# Fitting a minibinder to phosphoglycerate mutase

A tyrosine on one helix of phosphoglycerate mutase sits where two helices and the tail of a 63-residue minibinder meet. The target is the 2,3-diphosphoglycerate-dependent form of the enzyme, from Bacillota.

Target sequence: MRLYLARHGESEGNVKRLFYGVTDLALTDRGREQARELGEKLAGIHIERCLASPLSRAAETARLALAGRDVPLELCDGLKEQHMGDFENKDYARLLEEFPEQVTGMLEDWSLFPPPGGESYEQVYERTGAVIRSVLERGEDTLIVGHNGALATIFVRLLDMQPKAVNHIWLLHGCYSSIVIGSGMTRLEYFNR

Starting binder: SRERRKRRREAAIDYIFDNFDGYVDLEPVLKWFFDNFDDPTEKEIEDVKIIAKLIEYFFFFLQ

Computed backbone of the complex, before any changes:
């Protein structure tokens, strides 16, 4: 089977320079253009179903990318971005002013310090892992539309990477990646195509 | 002062967002900071370093 992974298009949070995860910020006009460009790249590719994060930026990206195709779309809570807790919807100056020790701790070892009231890396890894287990059991060629942090945990899981490798995976807007999954072999085929 | 430190943090955030996409090069940021602000304290320099890491980690590729 082939698994296709795509990050949502540009959102209002990117333009407003906000720190956010589960805050439901919409696509920009550029973000919608990127979603349509993704759709052009996916044209002619066999896709049997799509799973998307229910956050509007990811769900709308999936709808625009698959517009005019007969591909069932399912929204999956397990594909949401990391919950950033008290850091949600903060500008970066305010974040450092209000939470200096927590910010420093997270930057030293992101995997050890969840944001206050948020999720740890391990919690994101576990919930995306449950989604991937279900996808692999079905064996269908699947598009997953989500967020850089949550999708990076899927790469770490499927490619047998160390947990910190999540910090080295940068998914570009308007691109897709593909992983080929056989009975005894898993390979990264395309990255940010 | 606290106000001076806050204003210098805000200026650094604006400079980084205006000059970098997808990554942050700390050396040009610090050069700009020293060229534009007199007598920076160790705390002000550390703020610039932390802001650069925050923006690089969370704004460009964890969202």
């Amino acid at each position: 089977m082939r698994l296709y992974l795509a990050r949502h298009g540009e959102s209002e949070g990117n333009v407003k320079r906000l720190f956010y995860g589960v805050t439901d910020l919409a696509l920009t006009d550029r973000g919608r253009e990127q979603a349509r460009e993704l759709g052009e790249k996916l044209a002619g590719i066999h896709i049997e179903r799509c799973l998307a994060s229910p956050l509007s930026r990811a769900a709308e990206t999936a709808r625009l990318a698959l517009a005019g195709r007969d591909v069932p779309l399912e929204l999956c809570d397990g594909l949401k971005e990391q919950h950033m807790g008290d850091f949600e919807n903060k500008d970066y100056a305010r974040l450092l002013e209000e939470f200096p020790e927590q910010v420093t701790g997270m930057l030293e070892d992101w995997s050890l310090f969840p944001p206050p009231g948020g999720e740890s890396y391990e919690q994101v890894y576990e919930r995306t892992g449950a989604v991937i287990r279900s996808v692999l059991e079905r064996g269908e060629d699947t598009l997953i539309v989500g967020h850089n942090g949550a999708l990076a945990t899927i790469f770490v899981r499927l490619l047998d990477m160390q947990p910190k490798a999540v910090n080295h995976i940068w998914l570009l807007h308007g691109c897709y990646s593909s992983i080929v999954i056989g009975s005894g072999m898993t390979r990264l085929e395309y990255f940010n195509r | 002062s606290r106000e001076r430190r806050k204003r210098r943090r805000e200026a650094a955030i604006d400079y980084i967002f205006d000059n970098f996409d997808g990554y942050v090069d700390l050396e040009p940021v610090l050069k700009w900071f020293f060229d534009n602000f007199d007598d920076p304290t160790e705390k002000e320099i550390e703020d610039v370093k932390i802001i650069a890491k925050l923006i690089e980690y969370f704004f460009f590729f964890l969202q």

That tyrosine is the target's Tyr92. The binder's first helix rests against it and forms salt bridges with target Arg17, the third helix covers a hydrophobic patch, and the C-terminal tail reaches toward target Arg7 and Tyr20.

All structures and changes in binding here are computed, with nothing measured at the bench. Each round mutates the best design so far, and its mutations carry forward only if the prediction improves.

## Round 1: Asp47Glu and Phe59Leu

What happens with a longer acid on the third helix and a smaller side chain in the tail?

Prediction: Asp47Glu with Phe59Leu is expected to impair binding. Glu47 loses the aspartate's contact with target Leu96. Phe59 lies against target Asn14, Arg17 and Tyr92, with a backbone hydrogen bond to the tyrosine, whereas leucine only grazes target Arg7. Either loss could be responsible.

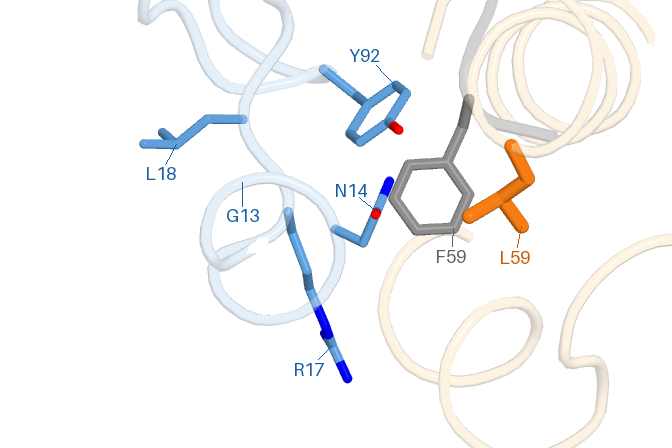
Phe59Leu, with the old side chain in gray, the new one in orange, and target residues including Asn14, Arg17 and Tyr92 in blue. Dashes in these pictures mark polar contacts in a single prediction; the text counts only contacts that most of the models share.

## Round 2: Phe58Leu and Gln63Leu

Can leucine stand in for both an aromatic ring and the terminal glutamine?

Prediction: With Phe58Leu and Gln63Leu, the design is less likely to bind, by the model. Phe58 nestles among target Phe19, Met84, Met106 and Trp110, while Leu58 reaches only Phe19 and Tyr92, probably filling the pocket less well. Residue 63 trades hydrogen bonds with target Arg7 and Tyr20 for backbone bonds to Asn14 and His173.

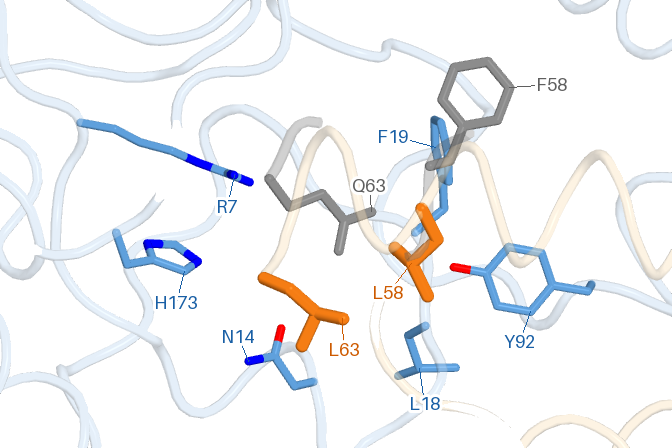
Phe58Leu and Gln63Leu near target Asn14, Phe19, Tyr92 and His173, with the old binder laid onto the new pose.

## Round 3: Phe61Leu

Does binder position 61 need a ring?

Prediction: Phe61Leu leaves modelled binding about the same. Leucine keeps the backbone hydrogen bond to target Asn148 and the contacts with Asn167 and Trp170, so the ring appears dispensable here.

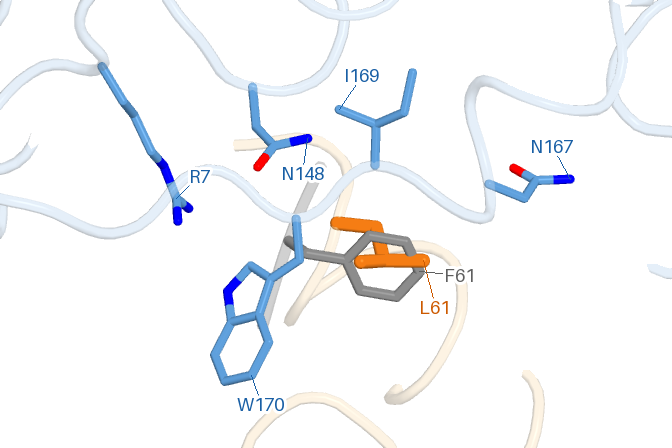
Phe61Leu beside target Asn148, Asn167 and Trp170.

## Round 4: Gln63Leu

What does the terminal leucine do alone?

Prediction: Gln63Leu makes little difference to computed binding. Hydrogen bonds to target Arg7 and Tyr20 give way to a backbone bond to His8 and packing against Arg7, His8, Asn14 and His173. This points to Phe58Leu as the likelier cause of the loss in round 2.

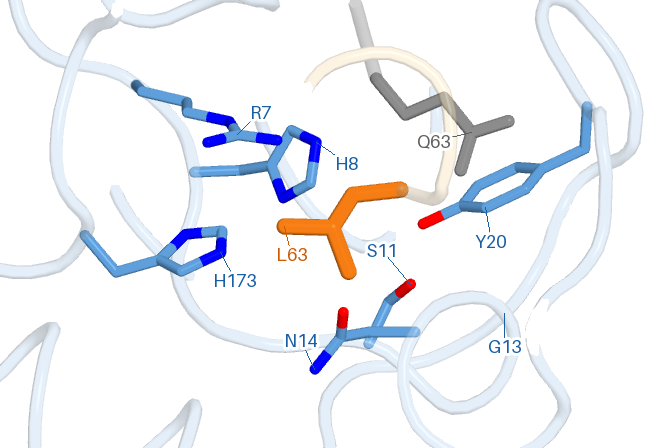
Gln63Leu among target Arg7, His8, Asn14 and His173.

## Round 5: Phe60Asn and Gln63Phe

What if the tail loses one ring and gains another at its tip?

Prediction: Phe60Asn plus Gln63Phe is expected to leave the complex about as stable. Asn60 loses the backbone hydrogen bond to target Trp170, and Phe63 retains only the one to target Arg7. New packing, including binder Phe58 against target Phe113, may compensate.

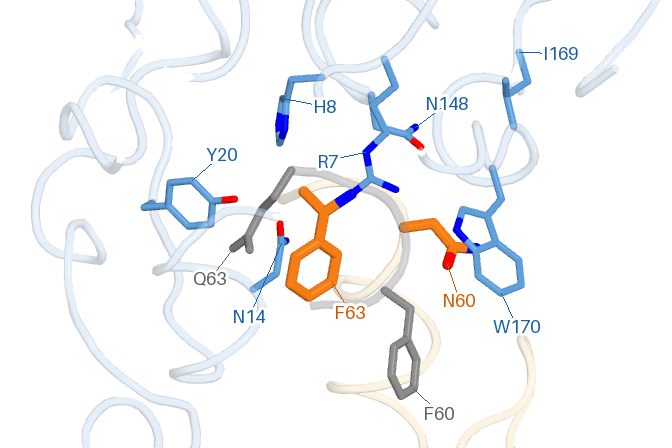
Phe60Asn and Gln63Phe with target Arg7, Tyr20 and Trp170.

## Round 6: Ile51Leu and Leu62Ile

Does it matter where a side chain branches?

Prediction: Ile51Leu with Leu62Ile is predicted to improve binding, and both are kept. Leu51 holds the contact with target Leu96 and adds Tyr92, while residue 62 only brushes the target before and after. Better helix packing is a plausible reason, though neither mutation is tested alone.

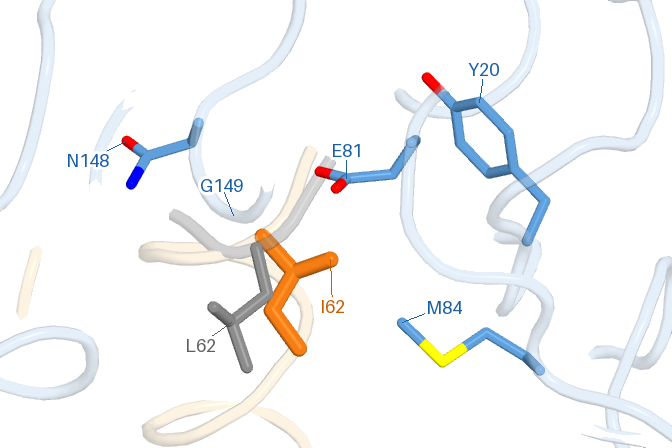
Leu62Ile near target Tyr20, Glu81 and Asn148.

## Round 7: Phe61Lys and Ile62Asn

How does a more polar tail fare?

Prediction: Together, Phe61Lys and Ile62Asn destabilize the modelled complex. Phe61 has no stable contact in the best design so far, whereas Lys61 hydrogen-bonds to target Asn148 and Asn167. Asn62 remains loosely engaged, and binder Arg9 leaves target Leu96. These contacts do not clearly explain the decline.

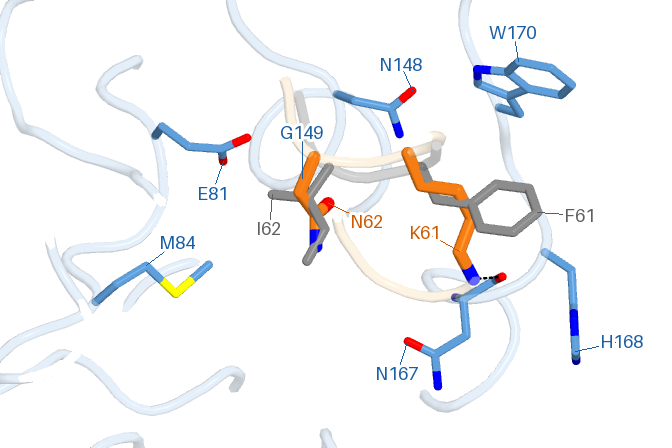
Phe61Lys and Ile62Asn near target Glu81, Asn148 and Asn167.

## Round 8: Phe60Leu and Ile62Val

What about smaller hydrophobic residues in the tail?

Prediction: Binding is expected to suffer with Phe60Leu and Ile62Val. Glancing contacts become firmer, Leu60 against target Trp170 and Val62 against target Tyr20, so the packing offers no obvious reason for the result.

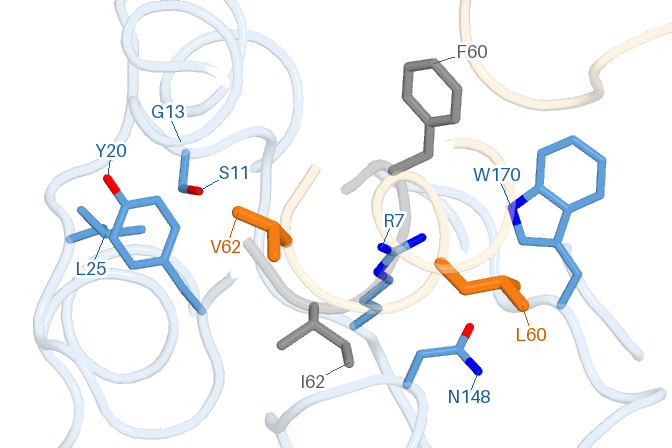
Phe60Leu and Ile62Val near target Tyr20 and Trp170, with the old binder laid onto the new pose.

## Round 9: Asp18Asn

Does the charge at binder position 18 matter?

Prediction: Asp18Asn is predicted to destabilize the complex. The salt bridge with target Arg17 becomes a hydrogen bond. Asparagine is nearly the same shape but neutral, so lost charge attraction is the likely cause, although binder Tyr57 and Phe58 also shift their contacts.

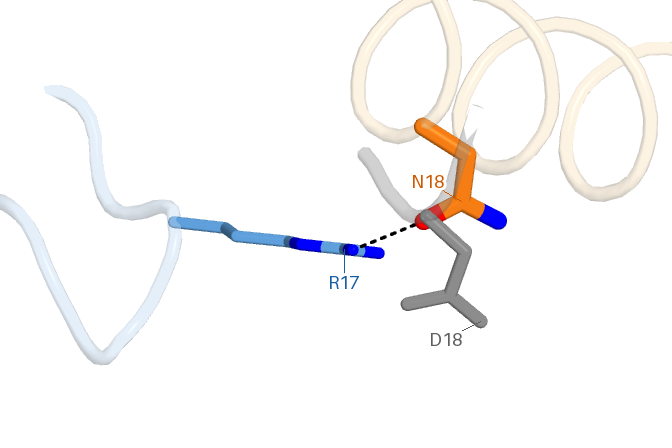
Asp18Asn beside target Arg17.

## Round 10: Ile13Val and Phe61Lys

What does lysine at 61 do alongside a trim on the first helix?

Prediction: Ile13Val with Phe61Lys makes binding more likely, by the model, and both carry forward. Val13 keeps isoleucine's contacts with target Tyr92 and Ala93, and Lys61 gives an idle position a hydrogen bond to target Asn167. Binder Arg9 and Ile50 also gain target Glu97 and Thr104, respectively. Given round 7, the lysine's value may depend on its partner mutation.

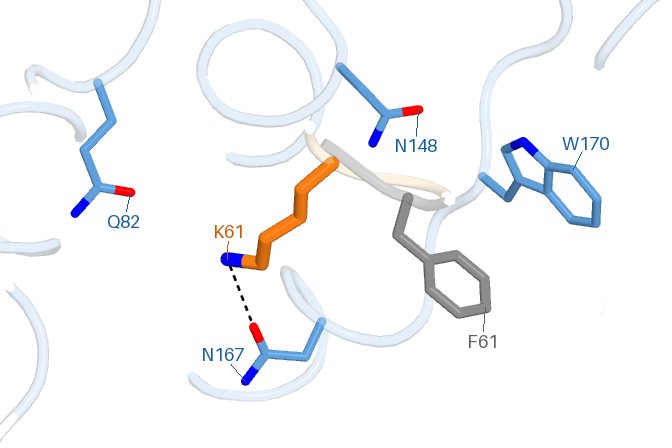
Phe61Lys near target Asn148, Asn167 and Trp170.

## Round 11: Leu51Phe and Gln63Tyr

How do aromatic rings suit binder positions 51 and 63?

Prediction: Leu51Phe and Gln63Tyr are predicted to impair binding severely. Phe51 adds target Ala93 to its neighbours Tyr92 and Leu96. Tyr63 keeps target Arg7 and Asn14 and adds a backbone hydrogen bond to His173. The extra bulk may strain the fit, but the contacts alone do not explain the drop.

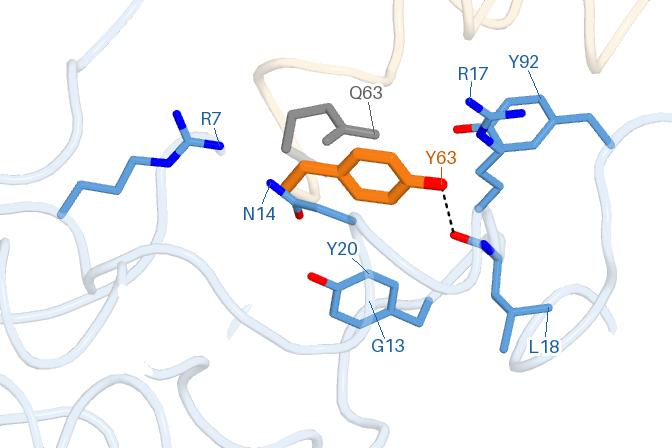
Gln63Tyr among target Arg7, Asn14 and Tyr20.

## Round 12: Asp47Trp and Gln63Asp

What follows from a tryptophan on the helix and an acid at the tip?

Prediction: Asp47Trp with Gln63Asp greatly destabilizes the computed complex. Trp47 touches target Leu96 as aspartate does, but binder Arg9 loses that contact. Asp63 gains a salt bridge to target Arg7 and backbone hydrogen bonds to His8, Tyr20, Arg57 and His147, yet sits near target Glu81. Repulsion between the acids, disturbed helix packing, or both may outweigh the gains.

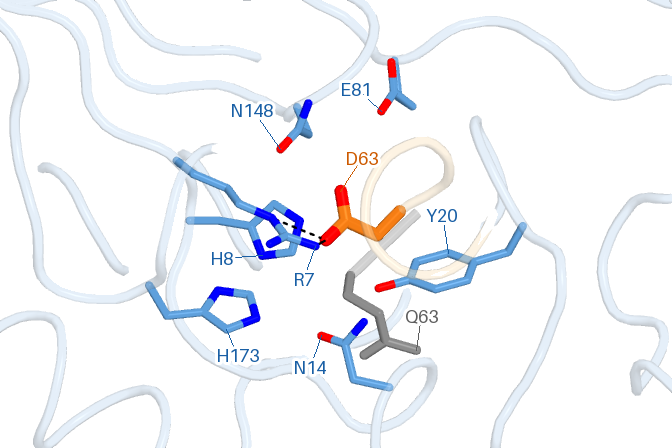
Gln63Asp near target Arg7, His8, Tyr20 and Glu81, with the old binder laid onto the new pose.

## Round 13: Gln63Gly

Does the terminal residue need a side chain?

Prediction: Gln63Gly is predicted to stabilize the complex and is kept. In place of glutamine's contacts with target Arg7 and Asn14, glycine's backbone hydrogen-bonds to target His8, Tyr20, Arg57 and His147, and binder Ile62 takes up the bond to Arg7. Glycine probably lets the chain end settle into this polar pocket as Asp63 does, without bringing an acidic side chain near target Glu81.

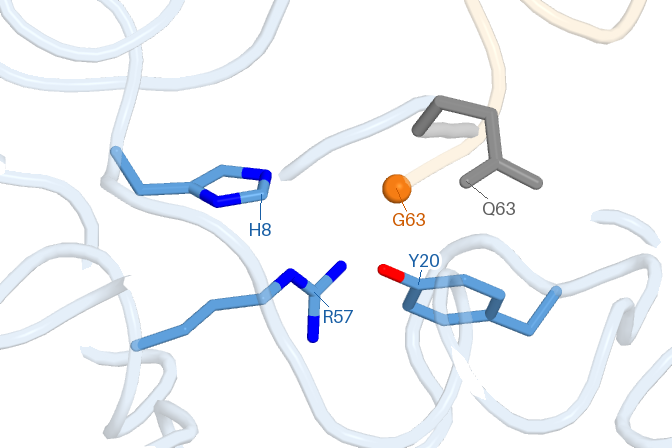
Gln63Gly with target His8, Tyr20 and Arg57, with the old binder laid onto the new pose.

## Round 14: Leu54Ile and Tyr57Ala

How does the third helix respond to a shifted branch and a deleted ring?

Prediction: Leu54Ile and Tyr57Ala leave expected binding essentially unchanged, so neither is kept. Ile54 retains target Tyr92 and Val103 and swaps Leu107 for Met106. Ala57 gives up tyrosine's contacts with target Leu107 and Asn167, which suggests that they matter little or that Ile54 offsets them.

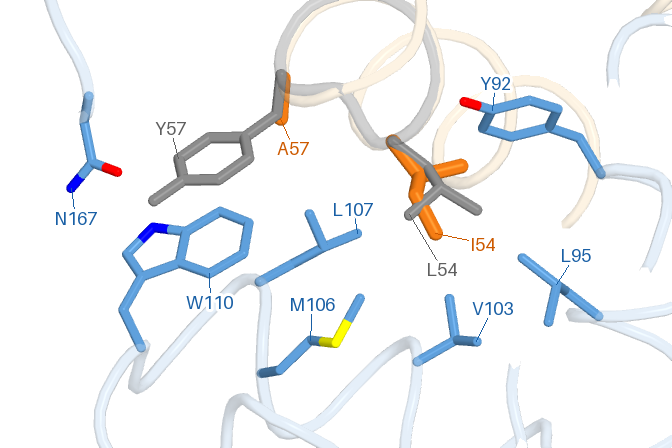
Leu54Ile and Tyr57Ala facing target Val103, Met106, Leu107 and Asn167.

## Round 15: Phe59Gly and Ile62Asn

What happens when the tail gives up two hydrophobic side chains?

Prediction: Phe59Gly with Ile62Asn improves modelled binding, and both join the best design so far. By now Phe59 only skims target Tyr92, as does glycine. Residue 62 exchanges its bond to target Arg7 and packing against Phe19 and Tyr20 for hydrogen bonds to Asn14 and the Tyr20 backbone. Asn62 lacks these in round 7, so the nearby glycines may help position it.

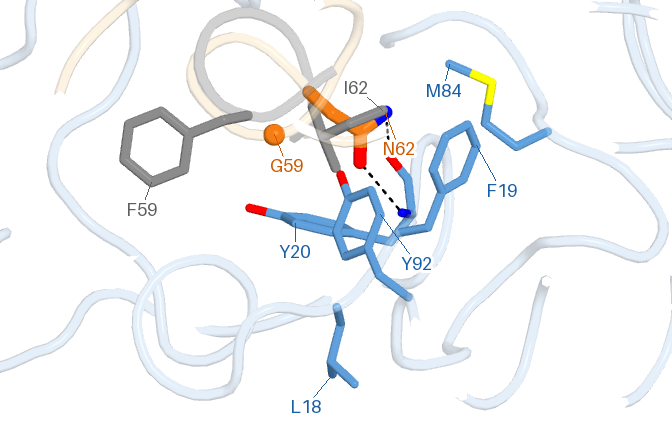
Phe59Gly and Ile62Asn near target Phe19, Tyr20 and Tyr92.

## Round 16: Leu51Ile and Lys61Phe

What if binder positions 51 and 61 revert to their starting residues?

Prediction: The model finds binding less likely with Leu51Ile and Lys61Phe. Ile51 loses target Tyr92, mirroring round 6. Phe61 keeps lysine's contacts with target Arg7 and Asn148, but binder Asn62 loses its bond to target Asn14. Either change could contribute.

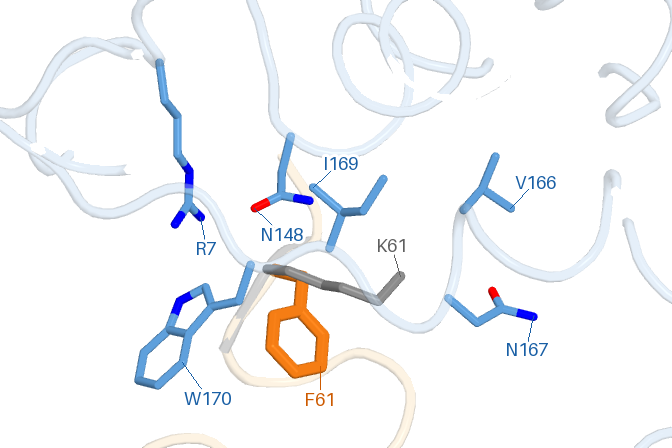
Lys61Phe near target Arg7, Asn148 and Trp170.

## Round 17: Gly22Pro and Leu54Met

How do a stiffer loop and a longer helix side chain fare?

Prediction: Gly22Pro plus Leu54Met is expected to impair binding. Pro22 rests on target Trp170, which glycine only grazes, and Met54 adds target Leu95 to leucine's contacts, while binder Tyr57 stops packing against target Asn167. Proline's backbone restraint or methionine's flexibility might carry a cost, but the contacts leave the cause open.

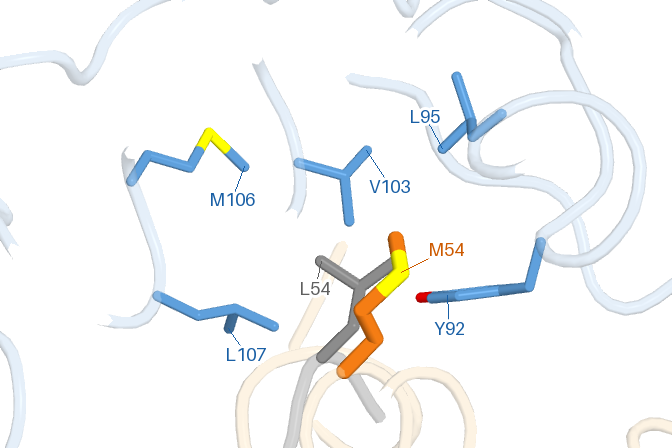
Leu54Met among target Tyr92, Leu95, Val103 and Leu107.

## The resulting design

The overall best comes from round 15: SRERRKRRREAAVDYIFDNFDGYVDLEPVLKWFFDNFDDPTEKEIEDVKILAKLIEYFGFKNG

It carries Ile13Val, Ile51Leu, Phe59Gly, Phe61Lys, Leu62Asn and Gln63Gly. The model rates it far more likely to bind than the start and is confident in its interface.

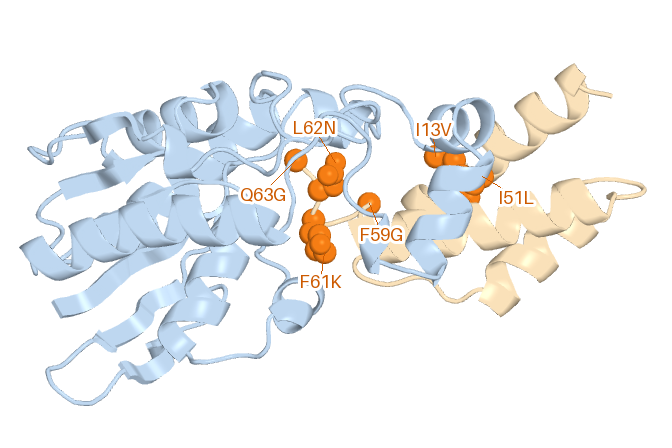
The whole final complex, with the target in pale blue, the binder in pale orange and side chains that differ from the start as orange spheres.

## What this target wants from a binder

On the helices, the predictions favor medium-sized aliphatic residues at binder positions 13, 50, 51 and 54, covering the target's patch around Tyr92, Leu96 and Val103. They also appear to favor an aromatic ring at 58, against target Phe19 and Trp110. Binder Asp14 and Asp18 pair with target Arg17, and the charge at 18 is worth keeping.

In the tail, they favor hydrogen bonding, largely through the backbone of positions 60 to 63. Terminal glycine, reaching target His8, Tyr20, Arg57 and His147, has the clearest support. Binder Gly59, Lys61 and Asn62 are favored only as parts of paired changes.

The predictions argue against shrinking binder Phe58 or neutralizing Asp18. Their largest penalties come from a bulky ring at 47 or 51 combined with aspartate or tyrosine, respectively, at 63, even though those designs gain contacts.